Engineer: The target is an OsmC-like protein from Actinomycetes: MLIGSETVDGVFTPGELLKIALAACSGMSSDQPLARRLGEDYQVRIDVSGPADREQERYPVLDEKMVIDLSALTPEERARVLTVVERAVDQVCTVGRTLKAGAEVNFAVDARSHEDR

The starting antibody Fv, with its heavy (HC) and light (LC) chains each numbered sequentially, is: VH: DVQLQESGPSLVKPSQTLSLTCSVTGDSITSRLWSWIRKFPGNRLEYMGYVGKKGGTYYNPSLKSRISITRDTSKNQYYLDLNSVTTEDTATYYCANSSFEYWGQGTLVTVSA VL: DIVLTQSPATLSVTPGNSVSLSCRASQSVSSWLHWYQQKSHESPRLLIKFADILASGIPSRFSGSGSGTDFTLSINSVETEDFGMYFCQQIKSFPYTFGGGTKLEIK

In silico complex, binder last:
């Protein structure tokens, strides 16, 4: 995986990686309940959007949309799957829970001058 | 059961500051991001800005430095101040949460001499 | 700012018939678009989130479709309680923006 500016082909920006991490975490958190009910070969897509607050340089809102075909299920089965998936994502997704809580981030610089003789 | 209620004066004179309160019940204002939206005569809606979970704010550039959104967590309220109003600020003002599932009932503010 | 253009401005329909309302964005918003109903003297009511997801408590005769710049709200078998204003809103980029609305009225 390559990381860089928006102008570099084939790389992700840090903001894109944040959104990808959230989507991946939500997908992994919901995998077992979905696979159990739909089979291991089920298909799902998770879209994530986050409008930037340019004054504060952050993403105050992150929106997730899970796209999955449940047309083979009865209405009762669909309702059950939705409930279980929402619960799993809420309770299990560590990236989502970290963002909702807001982590403390500590930054330090090691400005070493070793070997400067 | 989250509920929002706008309150404040219904009439404000030009050049004064429009000040509104949104009272929130059923949830803590520190748990969500809270917005102000207004609707002009003629059905034009404008997103004004928000106050976030830690008190940070965003303001629509169309309002420039005239707008201030603040909160009082002890009262579970957040506020809109709009400075230097003109008759073009006449609108119905709404408070809402960040997902727009919950809205206040709206309060009409008329700016008139 | 992303401009949303709704058409038609007014739509007259006989109850029981179906209608479609259009919202077009000046640039792609992917599927990050909401639809609202607003009746006289009421606040906006969220109908459709993220282009095509029915909001909680909304009757299934409402549906949304589209992606990118071209979006449609459909009402199957319009009921008398459905008359009022309909707005789209993009939530892709700040500032969030709304369309100019479509008035749905009895024919």
């Amino acid at each position: 995986m390559l990381i860089g500016s928006e102008t570099v082909d084939g790389v992700f920006t840090p903001g894109e990686l944040l959104k990808i991490a959230l989507a991946a975490c939500s997908g992994m958190s919901s995998d077992q309940p979905l696979a159990r009910r739909l089979g291991e070969d089920y298909q799902v897509r998770i879209d994530v959007s986050g409008p930037a607050d340019r004054e504060q340089e952050r993403y105050p809102v992150l929106d997730e949309k899970m796209v999955i075909d449940l047309s083979a299920l009865t209405p009762e089965e669909r309702a059950r799957v939705l409930t279980v998936v929402e619960r799993a994502v809420d309770q299990v997704c560590t990236v989502g829970r970290t963002l909702k809580a807001g982590a403390e981030v500590n930054f330090a610089v090691d400005a070493r001058s070793h070997e400067d003789r | 059961d989250v509920q929002l209620q706008e309150s404040g004066p219904s009439l404000v004179k030009p050049s004064q500051t429009l000040s509104l309160t949104c009272s929130v019940t059923g949830d803590s204002i520190t748990s969500r991001l809270w917005s102000w939206i207004r609707k002009f005569p003629g059905n034009r809606l404008e997103y004004m800005g928000y106050v976030g979970k830690k008190g940070g704010t965003y303001y629509n550039p169309s309002l420039k430095s005239r707008i201030s959104i603040t909160r009082d967590t002890s009262k579970n309220q957040y506020y809109l101040d709009l400075n230097s109003v003109t008759t073009e600020d006449t609108a119905t003002y709404y408070c809402a949460n960040s997902s727009f599932e919950y809205w206040g009932q709206g309060t009409l503010v008329t700016v008139s001499a | 700012d992303i401009v949303l253009t709704q058409s038609p401005a007014t739509l007259s329909v006989t109850p029981g018939n179906s209608v479609s309302l259009s919202c077009r964005a000046s640039q792609s918003v992917s599927s990050w678009l909401h639809w609202y109903q607003q009746k006289s003297h009421e606040s906006p009511r969220l109908l459709i989130k993220f282009a095509d997801i029915l909001a909680s408590g909304i009757p299934s005769r409402f549906s949304g479709s589209g992606s990118g710049t071209d979006f449609t709200l459909s009402i199957n078998s319009v009921e008398t309680e459905d008359f009022g204003m309909y707005f789209c809103q993009q939530i892709k980029s700040f500032p969030y923006t709304f369309g100019g609305g479509t008035k749905l009225e009895i024919k």

Analyst: All structures and binding effects here are computational estimates that no experiment has checked.

Engineer: What does HC R32E+S99P do?

Analyst: It is predicted to diminish binding sharply. Neither original residue, in CDR-H1 or CDR-H3, holds a steady target contact, yet the variant has no reliable pose. Charge reversal or proline's rigidity might disturb the loops.

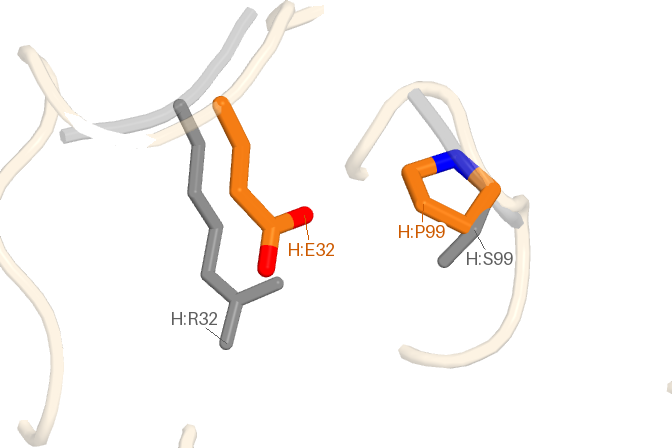
HC R32E+S99P laid onto the earlier pose, with old side chains gray, new ones orange and no target residue (blue in other close-ups) near enough to draw. These views use one predicted model apiece and draw its polar contacts as dashes; some don't hold up in repeat predictions, and the text doesn't count them.

Engineer: What about LC S93A in CDR-L3?

Analyst: Computed binding goes up, making this the working design. Serine and alanine both just graze target P51, so the contacts don't explain the gain. Dropping a hydroxyl beside a nonpolar proline may help.

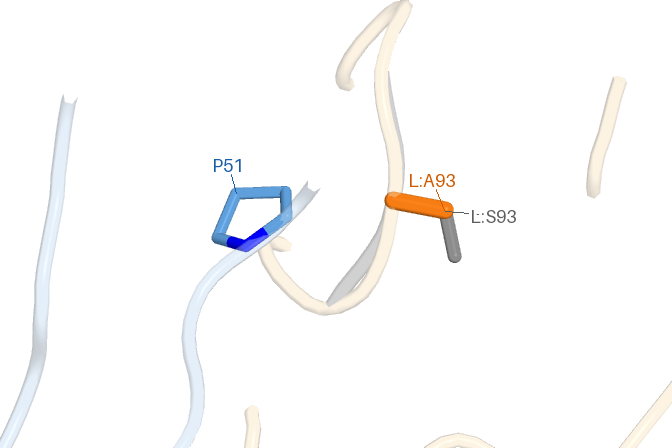
LC S93A beside target P51.

Engineer: And its neighbor, LC K92M?

Analyst: Predicted binding holds level, so lysine stays. Both residues only brush target S49 and P51, suggesting that the charge matters little here.

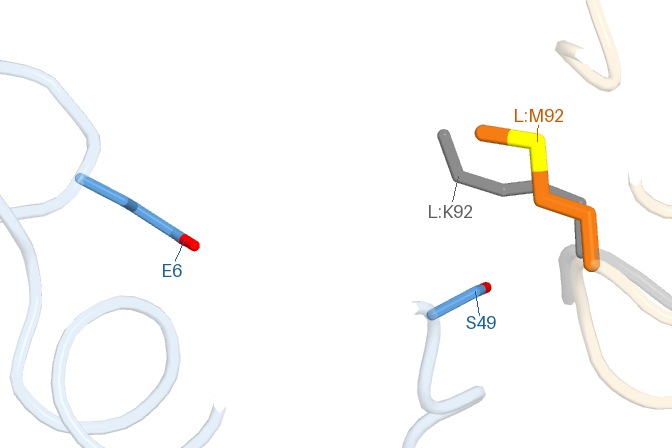
LC K92M with target E6 and S49.

Engineer: How does LC F50Y fare in CDR-L2?

Analyst: The modelled interface is about as good as before, and we keep phenylalanine. Both rings rest against target D63 and K65, with a backbone hydrogen bond to K65. Tyrosine adds a hydrogen bond to D63, which perhaps only repays the cost of displacing water.

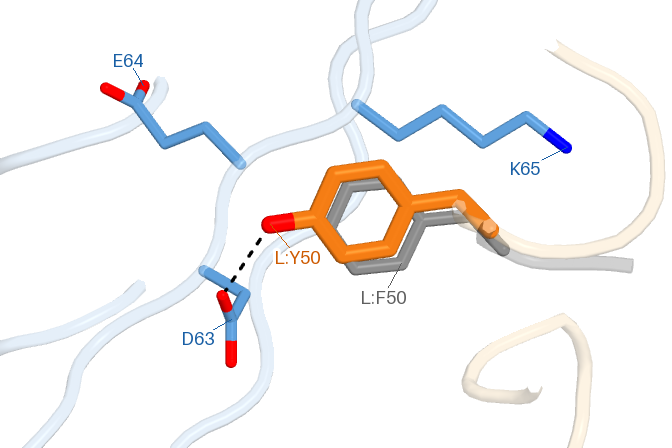
LC F50Y with target D63, E64 and K65.

Engineer: What happens with LC W32E in CDR-L1?

Analyst: The modelled interface deteriorates severely, leaving no dependable pose. Tryptophan lies across target D47, V48, S49, D63 and K65. Glutamate probably cannot cover that strand surface, and would bring negative charge near two aspartates.

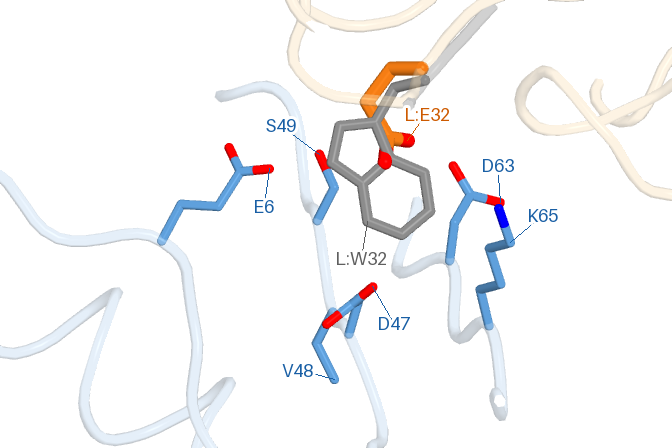
LC W32E laid onto the earlier pose, with target D47, V48, S49, D63 and K65.

Engineer: And LC F94L in CDR-L3?

Analyst: That is predicted to weaken binding. Phenylalanine nestles against target P51, A52 and P60, whereas leucine keeps P51, gains D53 and loses the other two. An aromatic face seems better suited to this proline-rich loop.

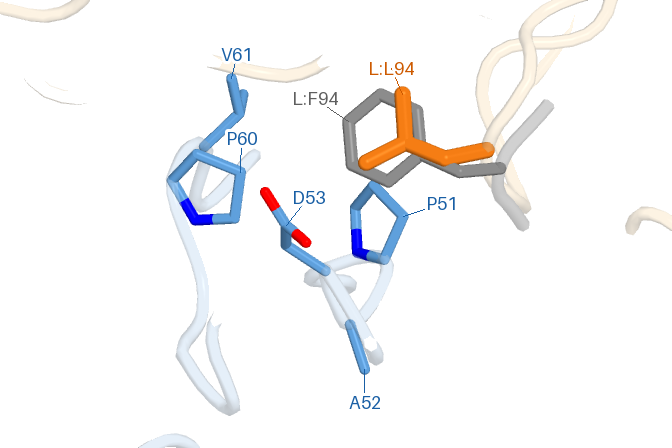
LC F94L with target P51, A52, D53, P60 and V61.

Engineer: What does LC I53Q do in CDR-L2?

Analyst: Computed binding goes down steeply. Isoleucine leans on target K65, while the glutamine variant has no convincing pose. Lysine has a long hydrocarbon stem, which a polar amide may cover poorly.

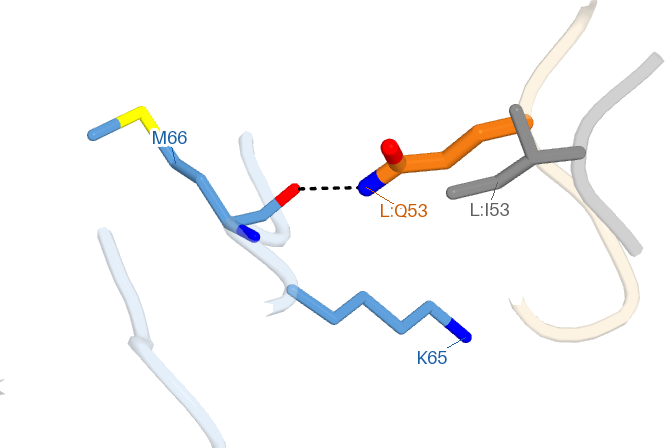
LC I53Q with target K65 and M66.

Engineer: How about HC K54I in CDR-H2?

Analyst: Computed binding is essentially unchanged, so lysine remains. A glancing contact with target A101 gives way to an equally faint one with target R58.

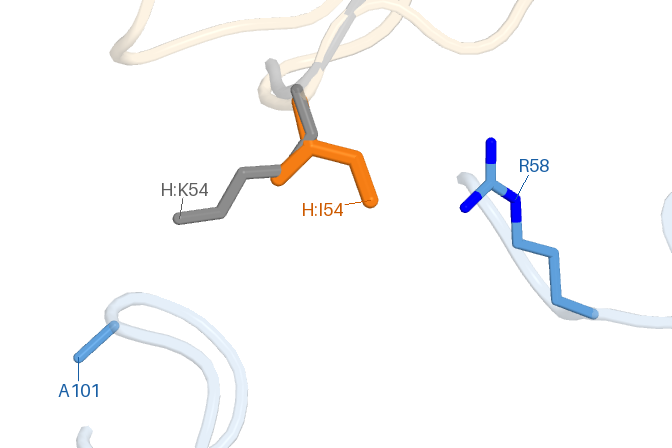
HC K54I with target R58 and A101.

Engineer: What comes of LC F50K?

Analyst: It is predicted to diminish binding greatly, and the pose becomes uncertain. Lysine could in principle pair with target D63, but it removes the ring covering D63 and K65 and may repel K65. Since tyrosine is tolerated, the ring appears to be what matters.

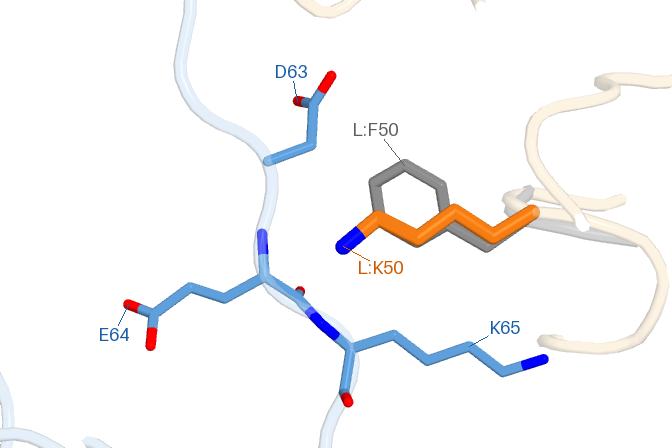
LC F50K laid onto the earlier pose, with target D63, E64 and K65.

Engineer: And LC S31L+I53L?

Analyst: The modelled interface deteriorates badly. LC S31, in CDR-L1, skims target K65 and LC I53 packs against it, but the variant finds no trustworthy pose. Added bulk at 31 or altered branching at 53 could be responsible.

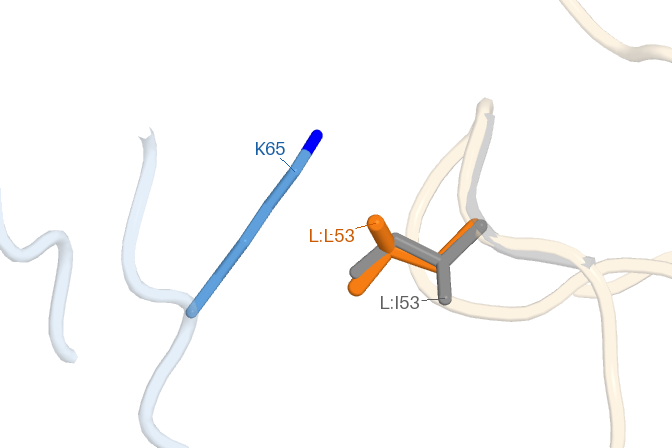
LC I53L laid onto the earlier pose, with target K65.

Engineer: What about LC S31W+F94M?

Analyst: This pair is predicted to weaken binding drastically, with no credible pose. Tryptophan may crowd target K65, and methionine removes the ring against target P51, A52 and P60. Neither is tested alone, so their shares are unknown.

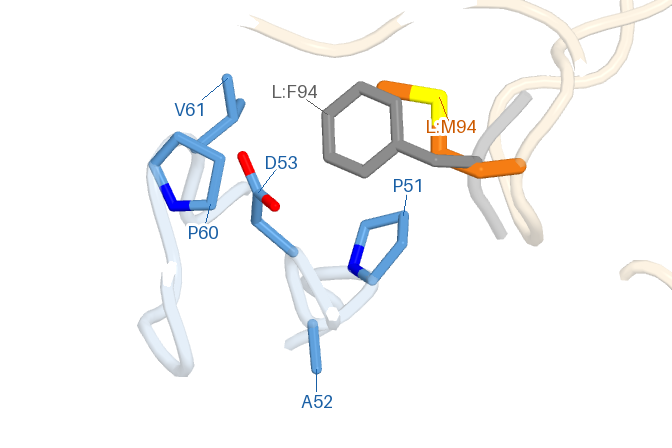
LC F94M with target P51, A52, D53, P60 and V61.

Engineer: How does HC Y58W fare in CDR-H2?

Analyst: It is predicted to strengthen binding and joins the working design. Both residues lie against target D53, and the larger indole plausibly covers that part of the loop more fully.

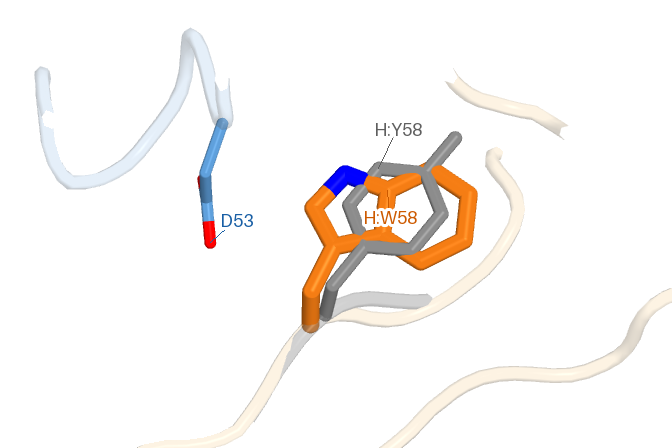
HC Y58W beside target D53.

Engineer: What does LC S30D+Y96H do?

Analyst: Computed binding goes down. Position 30 in CDR-L1 has no steady contact either way, and histidine at 96 in CDR-L3 still meets target P51. The smaller, more polar ring may pack less well, though the added charge could also be responsible.

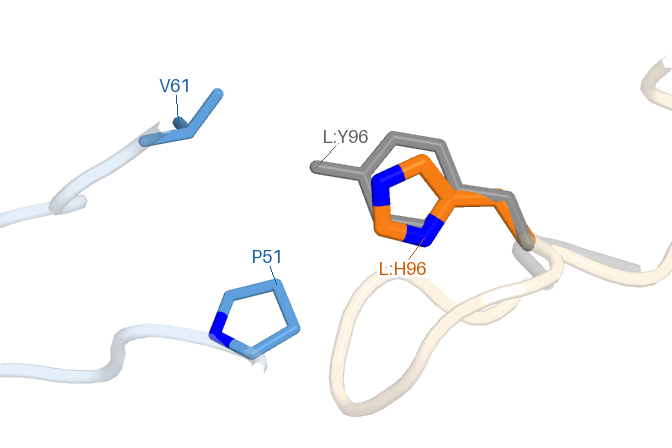
LC Y96H with target P51 and V61.

Engineer: And HC L33I+K53E?

Analyst: The modelled interface improves, and both carry forward. Position 33 in CDR-H1 shifts its packing from target P60 to V61. In CDR-H2, position 53 trades a hydrogen bond to the backbone of target K100 for a salt bridge with target R58. LC W32 also gains contact with target E64. The charge pairing is an appealing explanation, but neither substitution is isolated.

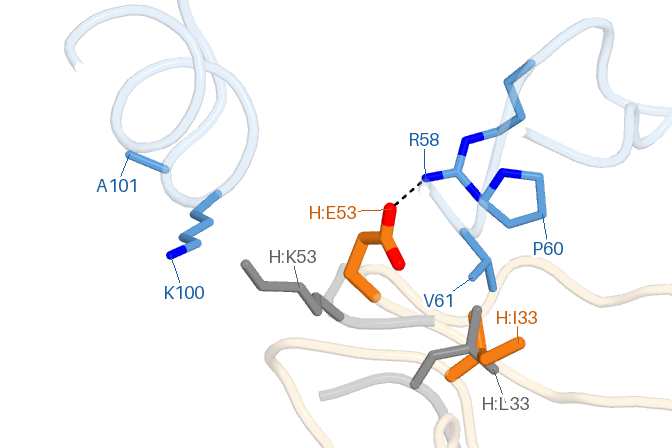
HC L33I+K53E with target R58, P60, V61, K100 and A101.

Engineer: What happens with HC I29V+K54N?

Analyst: Predicted binding falls a long way, and no reliable pose emerges. Neither HC I29 in CDR-H1 nor HC K54 steadily touches the working design's target, so the contacts offer no explanation.

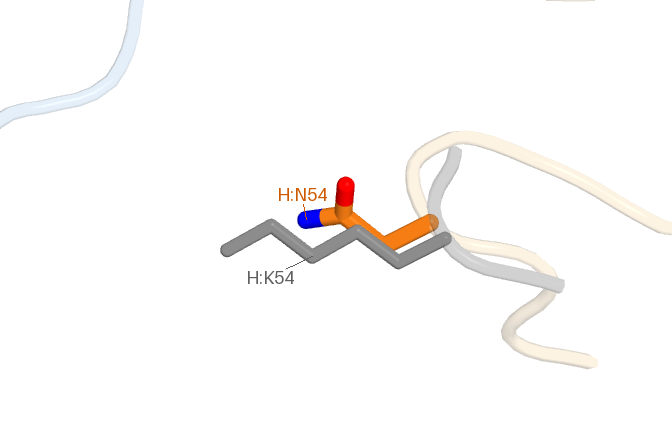
HC K54N laid onto the earlier pose, with no target residue near enough to draw.

Engineer: And HC K54N alone?

Analyst: It too is predicted to diminish binding heavily, so it could account for the pair's loss. Position 54 has no steady contact before or after, though LC W32 loses target E64. Isoleucine is tolerated in an earlier design, so lost charge alone is a doubtful cause. Asparagine might alter the loop's shape.

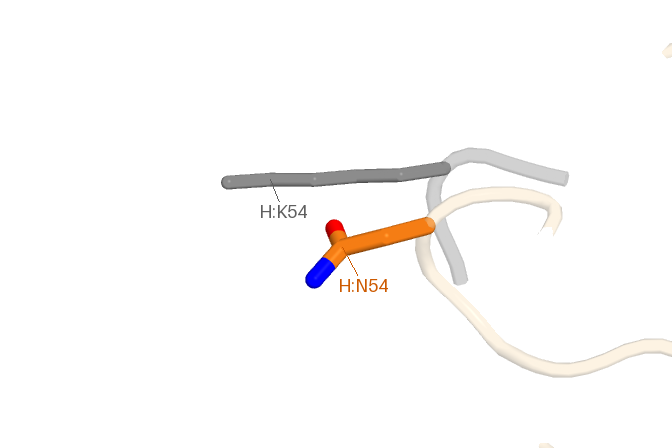
HC K54N, with the old binder laid onto the new pose and no target residue near enough to draw.

Engineer: What about HC R32Q+W34R in CDR-H1?

Analyst: The pair is predicted to boost binding and enters the working design. Neither position steadily contacts the target before or after, so any benefit is presumably indirect. LC W32 loses target E64 here too, suggesting that contact is dispensable.

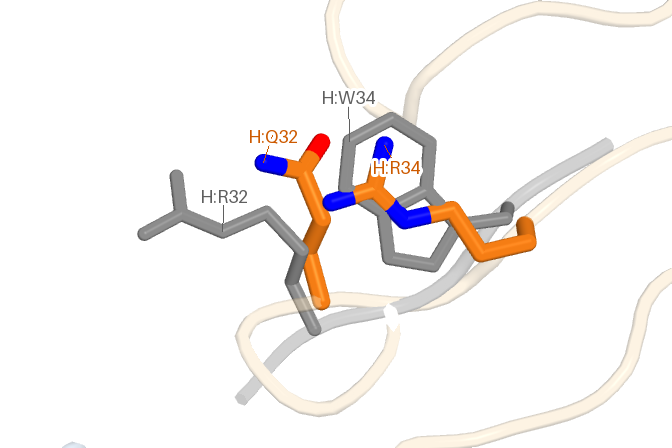
HC R32Q+W34R, with no target residue near enough to draw.

Engineer: And HC G56Q+S98E?

Analyst: Computed binding goes down sharply, and the pose is unresolved. HC G56 in CDR-H2 grazes target Q56, and HC S98 in CDR-H3 grazes target V61. Either larger side chain might crowd the loop, and glutamate is a poor chemical match for valine.

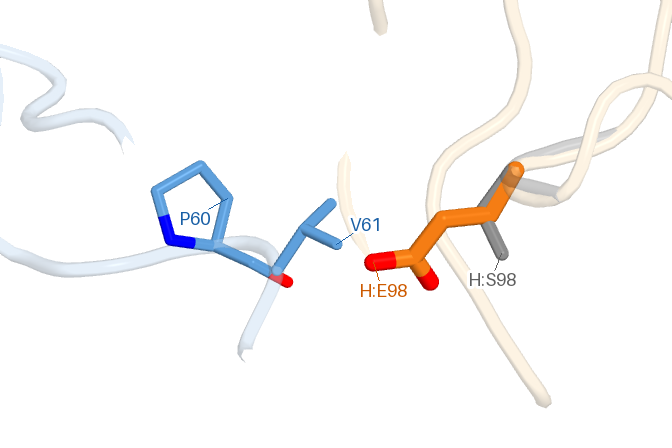
HC S98E laid onto the earlier pose, with target P60 and V61.

Engineer: Which design comes out best overall?

Analyst: The one carrying LC S93A and HC R32Q+L33I+W34R+K53E+Y58W. Its modelled interface is confident, and its predicted binding is far better than the start's: VH: DVQLQESGPSLVKPSQTLSLTCSVTGDSITSQIRSWIRKFPGNRLEYMGYVGEKGGTWYNPSLKSRISITRDTSKNQYYLDLNSVTTEDTATYYCANSSFEYWGQGTLVTVSA VL: DIVLTQSPATLSVTPGNSVSLSCRASQSVSSWLHWYQQKSHESPRLLIKFADILASGIPSRFSGSGSGTDFTLSINSVETEDFGMYFCQQIKAFPYTFGGGTKLEIK

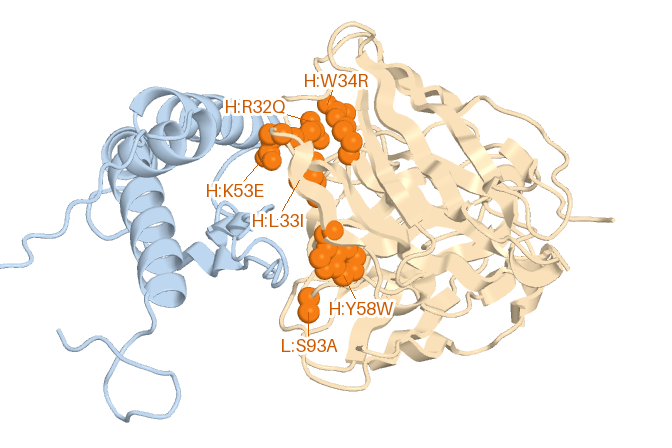
The final complex, with the target pale blue, the binder pale orange and side chains that differ from the start as orange spheres.

Engineer: What does this target want from a binder?

Analyst: On the target's strands, the predictions favor broad rings and nonpolar cover. LC W32 spans D47, V48, S49, D63 and K65, and LC 50 wants phenylalanine or tyrosine. LC I53 packs against target K65 while LC D52 forms a salt bridge with it.

Along the target's loop, they favor aromatics: LC F94 on P51, A52 and P60, LC Y96 on P51, HC W58 on D53, and HC Y50 on P60 with a hydrogen bond to D53. Nonpolar HC I33 meets target V61, acidic HC E53 pairs with target R58, and the backbone of HC T57 hydrogen-bonds to target Q56. Small LC A93 is also preferred.

They disfavor charges replacing the rings at LC 32 and 50, glutamine at LC 53, leucine at LC 94 and asparagine at HC 54. Enlarging LC S31, HC G56 or HC S98 also looks risky, though that evidence comes only from paired substitutions.